The nanobody in this run covers a mixed surface on MoaE, a molybdenum cofactor biosynthesis protein from the TACK group of archaea. The patch takes in strands near the target's C-terminus, parts of neighbouring helices and several loops, with aromatic side chains, charges and exposed backbone close together.

Target sequence: MIKPGIYPKNSTDLFKLTNEIQESIKEKDVGAMVTFLGISKENSTISNKKVKSVTIEAYKDEADKIIEKICLELKSKYSLNYISIIHLEGEFLPTEPIVAVIVAAGTRQQAFNALTEAIERYKKEPPIFKKENYTDGSSYWIS

Starting nanobody: QVQLQESGGGLVQAGGSLRLSCAASGNIDRNDLMGWYRQAPGKEREFVAAILIVGYTKYADSVKGRFTISRDNAKNTVYLQMNSLKPEDTAVYYCASLRLPYWGQGTQVTVSS

Residues are numbered sequentially along each chain, not by an antibody scheme. Nothing here is measured in a lab: the structures are predicted, and each effect is judged from the modelled interface.

At the start, the binder's framework residues Tyr37, Phe47 and Trp103 rest against target Tyr140 and Trp141. CDR2 stretches across target Glu57, Tyr59, Pro127 and Phe129, while CDR1 touches target Ser143 and CDR3 reaches Ile46 and Lys123. Mutations always refer to the binder, and each trial modifies the running best and is compared with it.

## Trial 1: position 99

Q: What does Arg99Ser do in CDR3?

A: The variant is expected to be a stronger binder and becomes the running best. Arginine hydrogen-bonded to the backbone of target Lys123. Serine bonds to the backbone of target Ile142 instead, partly through its own backbone, and binder Leu33 gains packing on target Phe129, Trp141 and Ile142. The smaller residue may let the loops settle closer to these strands.

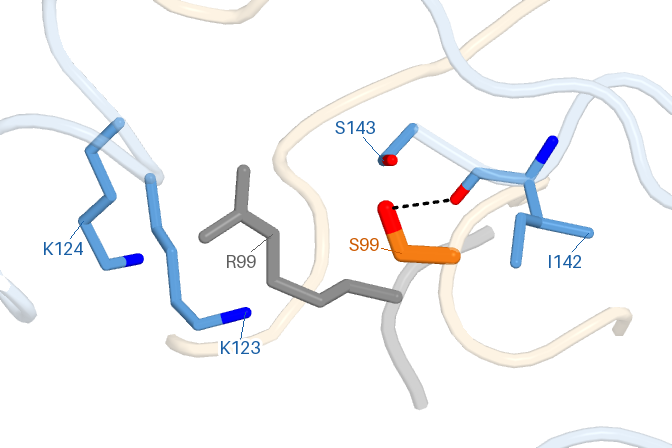
Arg99Ser near target Lys123 and Ile142, with the old side chain gray, the new one orange and target residues blue. Throughout, dashed lines are the polar contacts of just the one model drawn; the text follows the consensus of the predictions, so the two can differ.

## Trial 2: positions 32, 52 and 56

Q: How do Asp32Leu, Leu52Phe and Tyr56Leu fare together?

A: A much weaker binder is expected, and the model cannot place it reliably. Previously, Asp32 lay against target Lys124, Leu52 against Pro127 and Phe129, and Tyr56 against Tyr59, Glu62 and Pro127. A lost charge, added bulk or the missing ring could each be responsible.

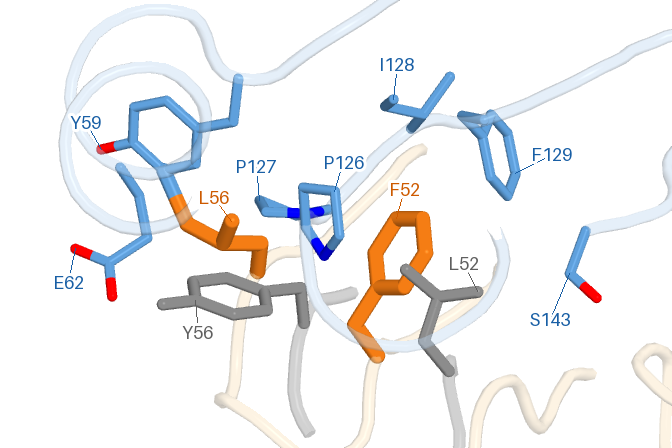
Tyr56Leu and Leu52Phe near target Tyr59, Glu62, Pro127 and Phe129.

## Trial 3: positions 33 and 56

Q: What about Leu33Ile in CDR1 with Tyr56Phe in CDR2?

A: This pair is also expected to be a much weaker binder, with no dependable pose. Leu33 had fitted against target Phe129 and Trp141 through Ser143. Isoleucine branches closer to the backbone and may fit badly there, though Tyr56 loses its hydroxyl at the same time.

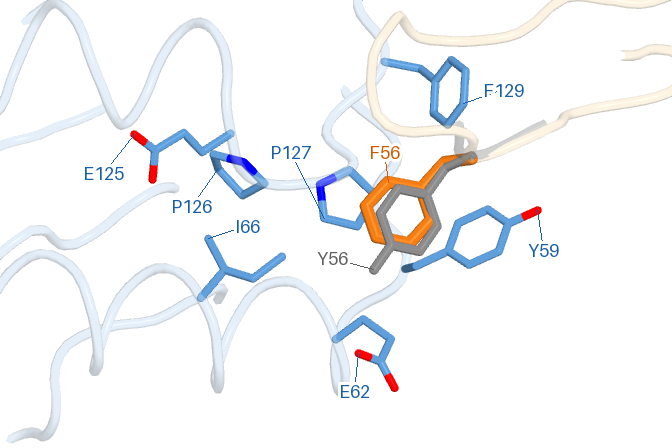
Tyr56Phe, overlaid on the earlier pose, near target Tyr59, Glu62 and Pro127.

## Trial 4: three CDR2 positions

Q: What happens with Leu52Lys, Tyr56Phe and Thr57Ala?

A: The expectation is a stronger binder, and all three carry forward. Lys52 keeps leucine's packing on target Phe129 and adds hydrogen bonds to the backbone of Lys123 and Ile128; lysine offers both a greasy stem and a tip suited to carbonyl oxygens. Phe56 stays on target Pro127 but trades Tyr59 and Glu62 for the nonpolar Ile66 and Pro126. Ala57 retains its backbone bond to target Tyr59, and binder Val54 now touches target Lys124. Credit belongs to the set, but Phe56's presence here casts suspicion on Ile33 in trial 3.

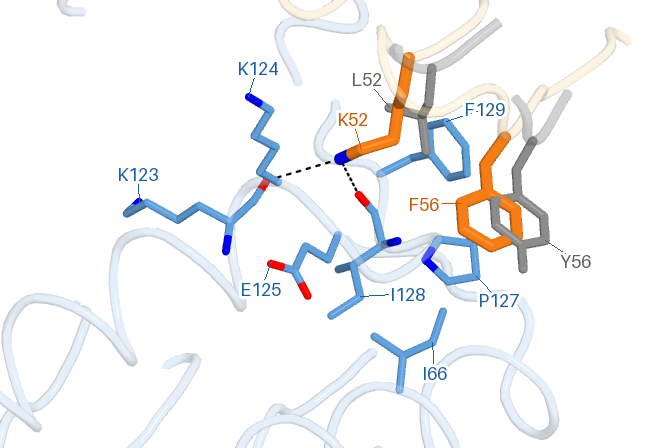
Tyr56Phe and Leu52Lys near target Ile66, Lys123, Pro127, Ile128 and Phe129.

## Trial 5: positions 52, 54 and 99

Q: Where do Lys52Arg, Val54Leu and Ser99Leu lead?

A: They give what is expected to be a much weaker binder. Arg52 keeps lysine's backbone bonds, but Leu54 holds only target Glu125, letting go of Lys124, and Leu99 loses serine's faint contacts. Binder Leu33 also leaves target Trp141, and Phe56 leaves Pro126. The larger residues may disturb the surrounding fit.

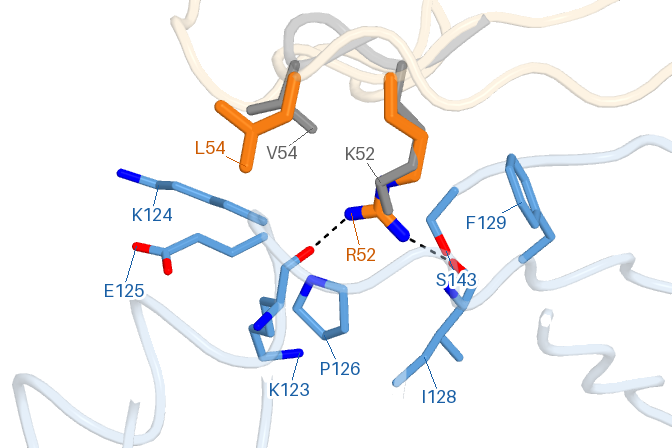
Lys52Arg and Val54Leu near target Lys123, Lys124, Glu125 and Phe129.

## Trial 6: positions 52 and 99

Q: And if Lys52Arg is paired with Ser99Asp?

A: Again, a much weaker binder is expected. Arg52 adds a hydrogen bond to the backbone of target Lys124, and Asp99 makes one to Ser143. Yet binder Leu33 again loses target Trp141, and Val54 loses Lys124. The new bonds apparently fail to make up for the lost packing.

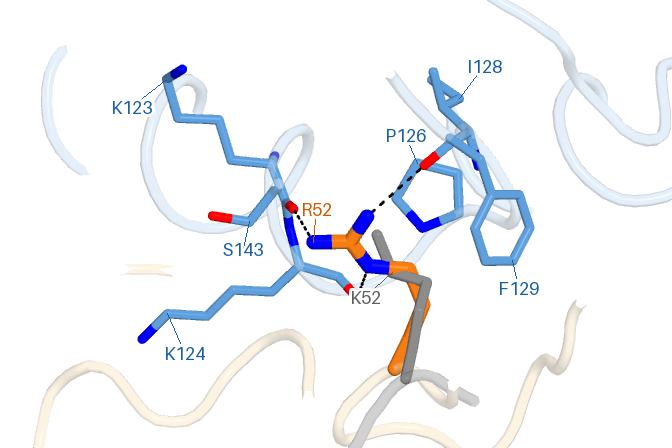
Lys52Arg near target Lys123, Lys124, Ile128 and Phe129.

## Trial 7: one mutation per CDR

Q: What follows from Leu33Val, Phe56Met and Leu98Phe?

A: The design is expected to be a much weaker binder. The shorter Val33 reaches only target Ser143, and Met56 swaps Ile66 and Pro126 for Tyr59 and Glu62. Phe98 packs on target Ile142 and Ser143, and binder Asn31 replaces Val54 against target Lys124, but these gains probably cannot offset the lost hydrophobic contacts.

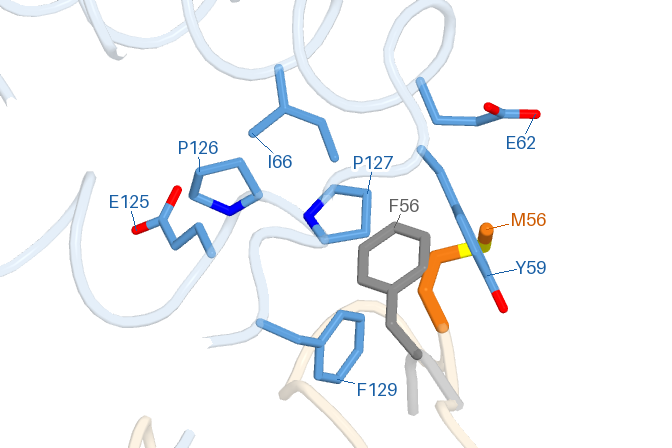
Phe56Met near target Tyr59, Glu62, Ile66, Pro126 and Pro127.

## Trial 8: positions 31 and 101

Q: How does the design respond to Asn31Leu and Pro101Asp?

A: It is expected to be a stronger binder, so both mutations stay. Position 31 in CDR1 has no stable target contact before or after. In CDR3, Asp101 packs on target Ile46, which proline only grazed, and Leu98 settles onto target Ile142. Removing proline may free the loop, though neither mutation is tested alone.

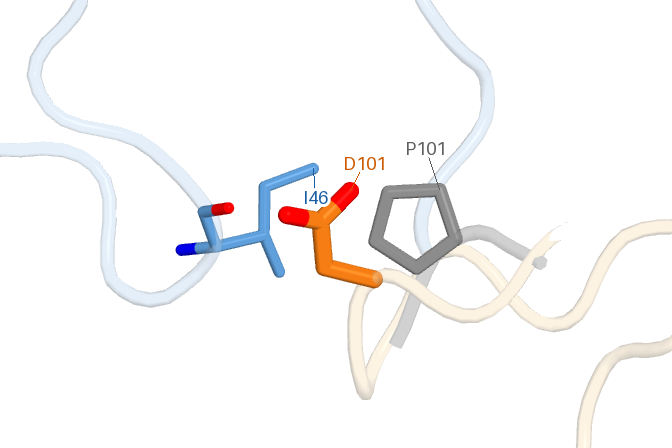
Pro101Asp beside target Ile46.

## Trial 9: positions 53, 99 and 100

Q: What do Ile53Ser, Ser99Ile and Leu100Thr bring?

A: A stronger binder is expected, and this becomes the running best. The backbones of Ile99 and its neighbour Leu98 now hydrogen-bond to target Thr45. Position 53 remains off the target, and Thr100 loses leucine's light touch on Ile46. Because the new bonds come from backbone, the gain may reflect the shape of CDR3.

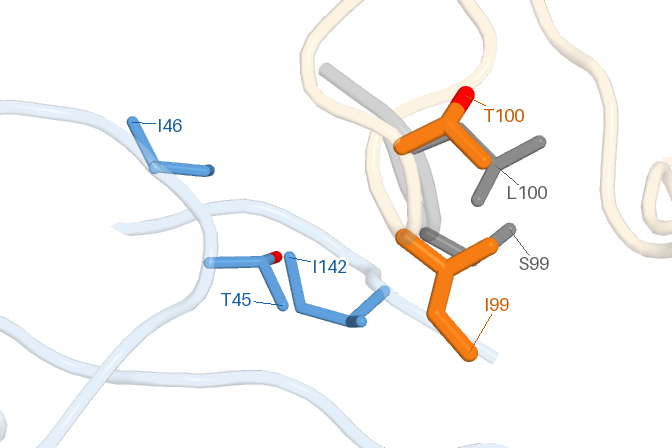
Ser99Ile and Leu100Thr near target Thr45, Ile46 and Ile142.

## Trial 10: positions 52 and 99

Q: What is the effect of Lys52Asn with Ile99Leu?

A: The result is expected to be a much weaker binder. Asn52, probably too short, loses the bond to target Lys123's backbone and only brushes Phe129. With Leu99, the bonds from binder positions 98 and 99 to target Thr45 also disappear, so both CDR2 and CDR3 lose anchors.

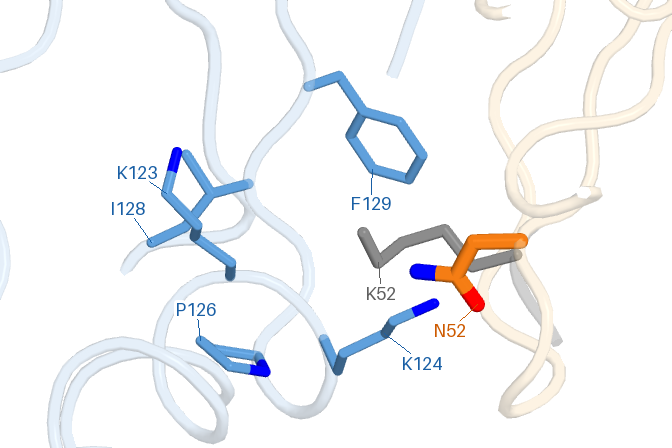
Lys52Asn near target Lys123, Lys124, Pro126 and Phe129.

## Trial 11: positions 52, 99 and 100

Q: How does Lys52Asn fare alongside Ile99Arg and Thr100Leu?

A: Here too the expectation is a much weaker binder. Asn52 again misses target Lys123, Arg99 merely skims Ile46 and Ile142, and Leu100 finds no lasting partner. CDR3 loses its bonds to target Thr45, along with one that Asp101 makes to Ser47's backbone in the running best.

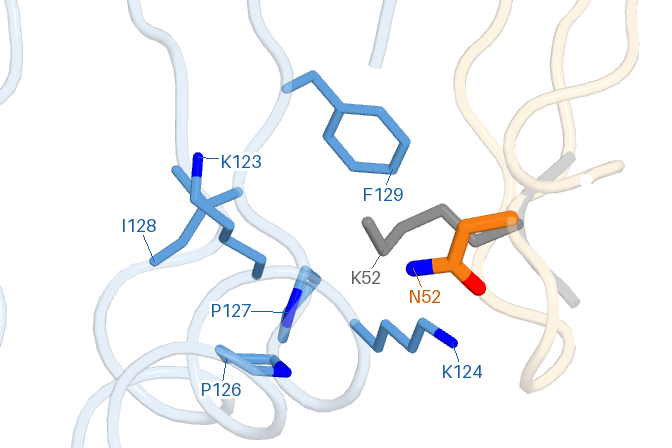
Lys52Asn near target Lys123, Lys124, Pro126 and Pro127.

## Trial 12: positions 52, 56 and 57

Q: What comes of Lys52Leu, Phe56Met and Ala57Pro?

A: This is expected to be a much weaker binder, and its placement is uncertain. Leucine cannot supply lysine's hydrogen bond, and methionine lacks the ring that lay on target Pro126 and Pro127. Proline has no backbone NH, which could cost position 57 its bond to target Tyr59.

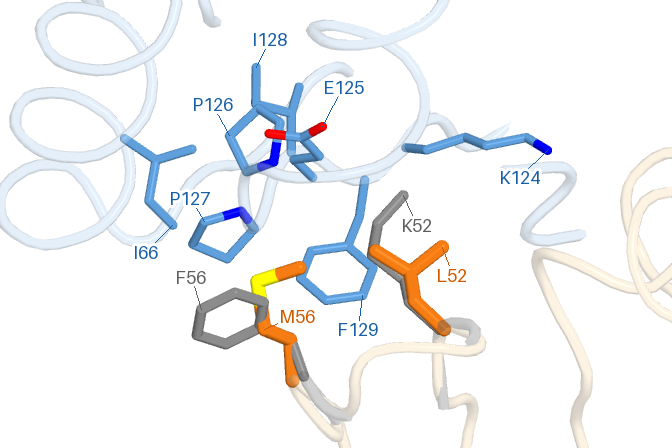
Phe56Met and Lys52Leu, overlaid on the earlier pose, near target Ile66, Pro127 and Phe129.

## Trial 13: positions 98 and 101

Q: What happens in CDR3 with Leu98Val and Asp101Ser?

A: The variant is expected to be a weaker binder. Val98 keeps target Ile142 but loses Tyr140 and Thr45, while Ser101 gives up Ile46 and Ser47. Binder Ile99 loses its Thr45 bond as well. The shorter side chains seem to leave the loop less supported.

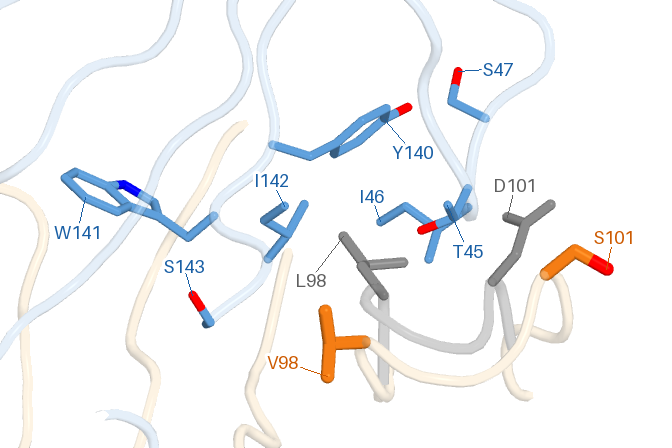
Leu98Val and Asp101Ser near target Thr45, Ile46, Ser47, Tyr140 and Ile142.

## Trial 14: positions 33, 56 and 98

Q: How do Leu33Phe, Phe56Leu and Leu98Ile perform?

A: A much weaker binder is expected, with no trustworthy pose to inspect. All three positions stay hydrophobic, but they change shape where they had packed on the target's strands and prolines. Greasiness alone appears insufficient.

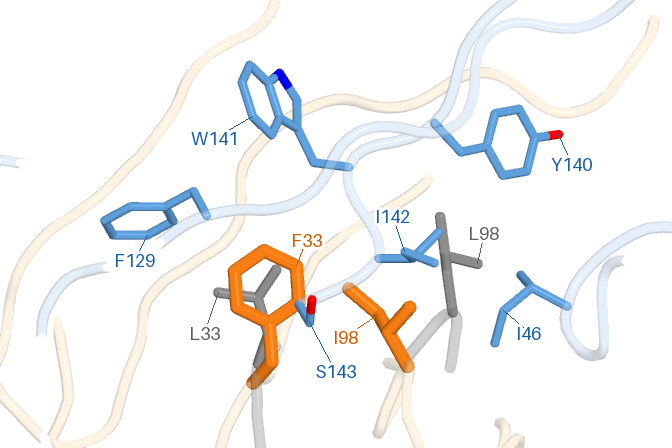
Leu33Phe and Leu98Ile near target Phe129, Tyr140, Trp141 and Ile142.

## Trial 15: positions 33 and 52

Q: What does Leu33Ile do together with Lys52Arg?

A: The combination is expected to be a much weaker binder. Ile33 misses target Trp141. Arg52 extends its backbone bonding from target Lys123 to Lys124, Pro126 and Ile128, but binder Val54 leaves target Glu125 and CDR3 loses Thr45. Arginine may be satisfying its own bonds at the expense of the wider fit.

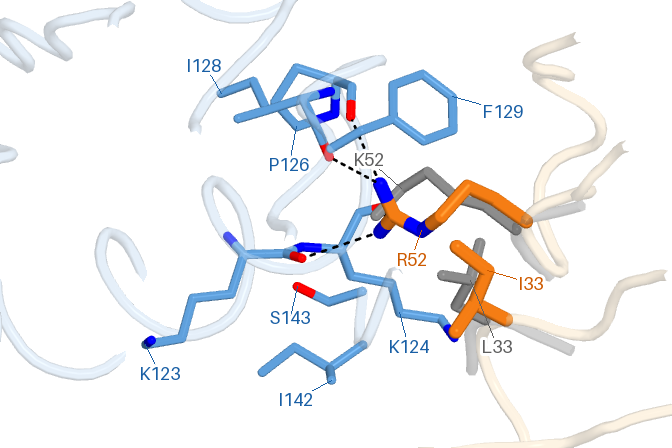
Lys52Arg and Leu33Ile near target Lys123, Ile128, Phe129 and Ile142.

## Trial 16: positions 33, 56 and 57

Q: What about Leu33Ile, Phe56Met and Ala57Thr?

A: They too yield what is expected to be a much weaker binder, without a settled pose. Thr57 bonded to target Tyr59 in earlier designs, so the likelier causes are Ile33 and Met56, which reshape the packing against target Trp141 and Pro126.

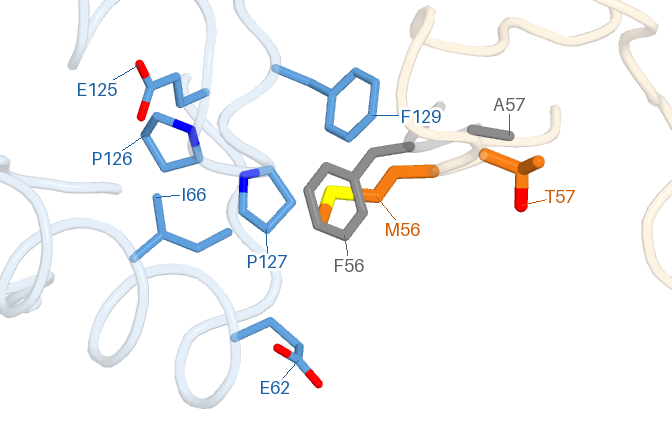
Phe56Met and Ala57Thr near target Glu62, Ile66, Pro126 and Pro127.

## Trial 17: position 58

Q: What does Lys58Pro do in CDR2?

A: This mutation alone is expected to make a much weaker binder, which the model cannot position with confidence. Lys58 formed a salt bridge with target Glu57 and packed on Phe129 and Trp141. Proline removes both charge and reach, and may distort the backbone too.

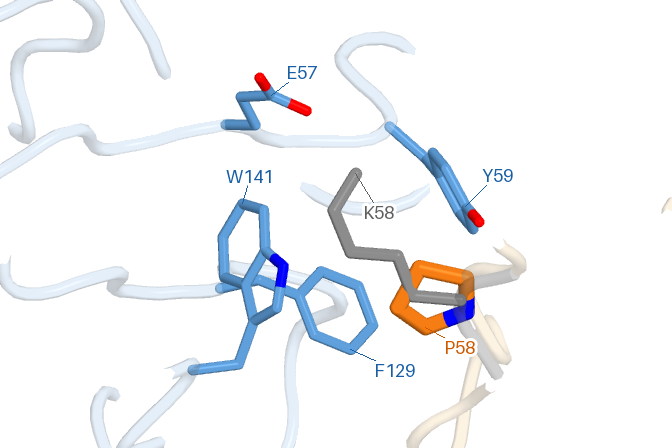
Lys58Pro, overlaid on the earlier pose, near target Glu57, Phe129 and Trp141.

## Trial 18: positions 32, 52 and 99

Q: Where do Asp32Ser, Lys52Asn and Ile99Arg leave the design?

A: It is expected to be a much weaker binder, with no convincing pose. Asn52 and Arg99 already accompanied lost hydrogen bonds in trial 11. Ser32 additionally removes a negative charge close to target Lys123 and Lys124, which may compound the damage.

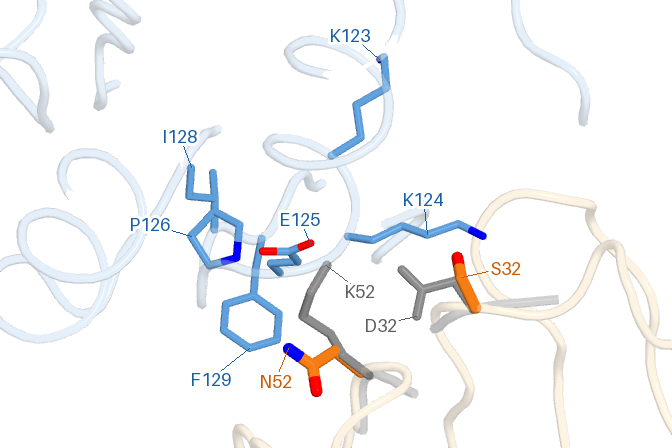
Lys52Asn and Asp32Ser, overlaid on the earlier pose, near target Lys123, Lys124 and Phe129.

## What this target wants

The overall best is the design from trial 9, which has a confidently modelled interface and is expected to be a much stronger binder than the start. It carries Asn31Leu, Leu52Lys, Ile53Ser, Tyr56Phe, Thr57Ala, Arg99Ile, Leu100Thr and Pro101Asp.

Final nanobody: QVQLQESGGGLVQAGGSLRLSCAASGNIDRLDLMGWYRQAPGKEREFVAAIKSVGFAKYADSVKGRFTISRDNAKNTVYLQMNSLKPEDTAVYYCASLITDYWGQGTQVTVSS

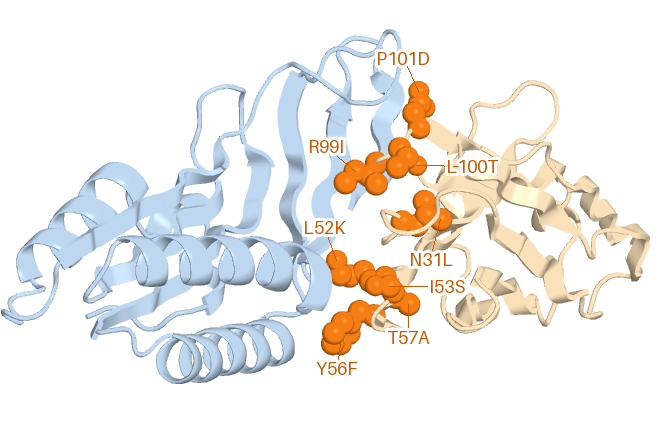
The final complex, with the target pale blue, the binder pale orange and side chains that differ from the start as orange spheres.

The predictions favor close packing around target Phe129 and Tyr140 through Ile142, supplied by binder Leu33, Leu98 and the framework aromatics Tyr37, Phe47 and Trp103, which no trial varies. In CDR2 they favor lysine at 52 to reach target Lys123's backbone, an aromatic ring at 56 against Pro127, and lysine at 58 to pair with Glu57. In CDR3 they favor Leu98, Ile99 and Asp101, which together hold the target's Thr45 to Ser47 loop.

They argue against replacing Leu33, using arginine or asparagine at 52, removing the ring at 56, or putting proline at 57 or 58. Of these, only Lys58Pro is tested alone, so the rest are inferences from combinations. Above all, the predictions discourage adding hydrogen bonds at the cost of the existing fit.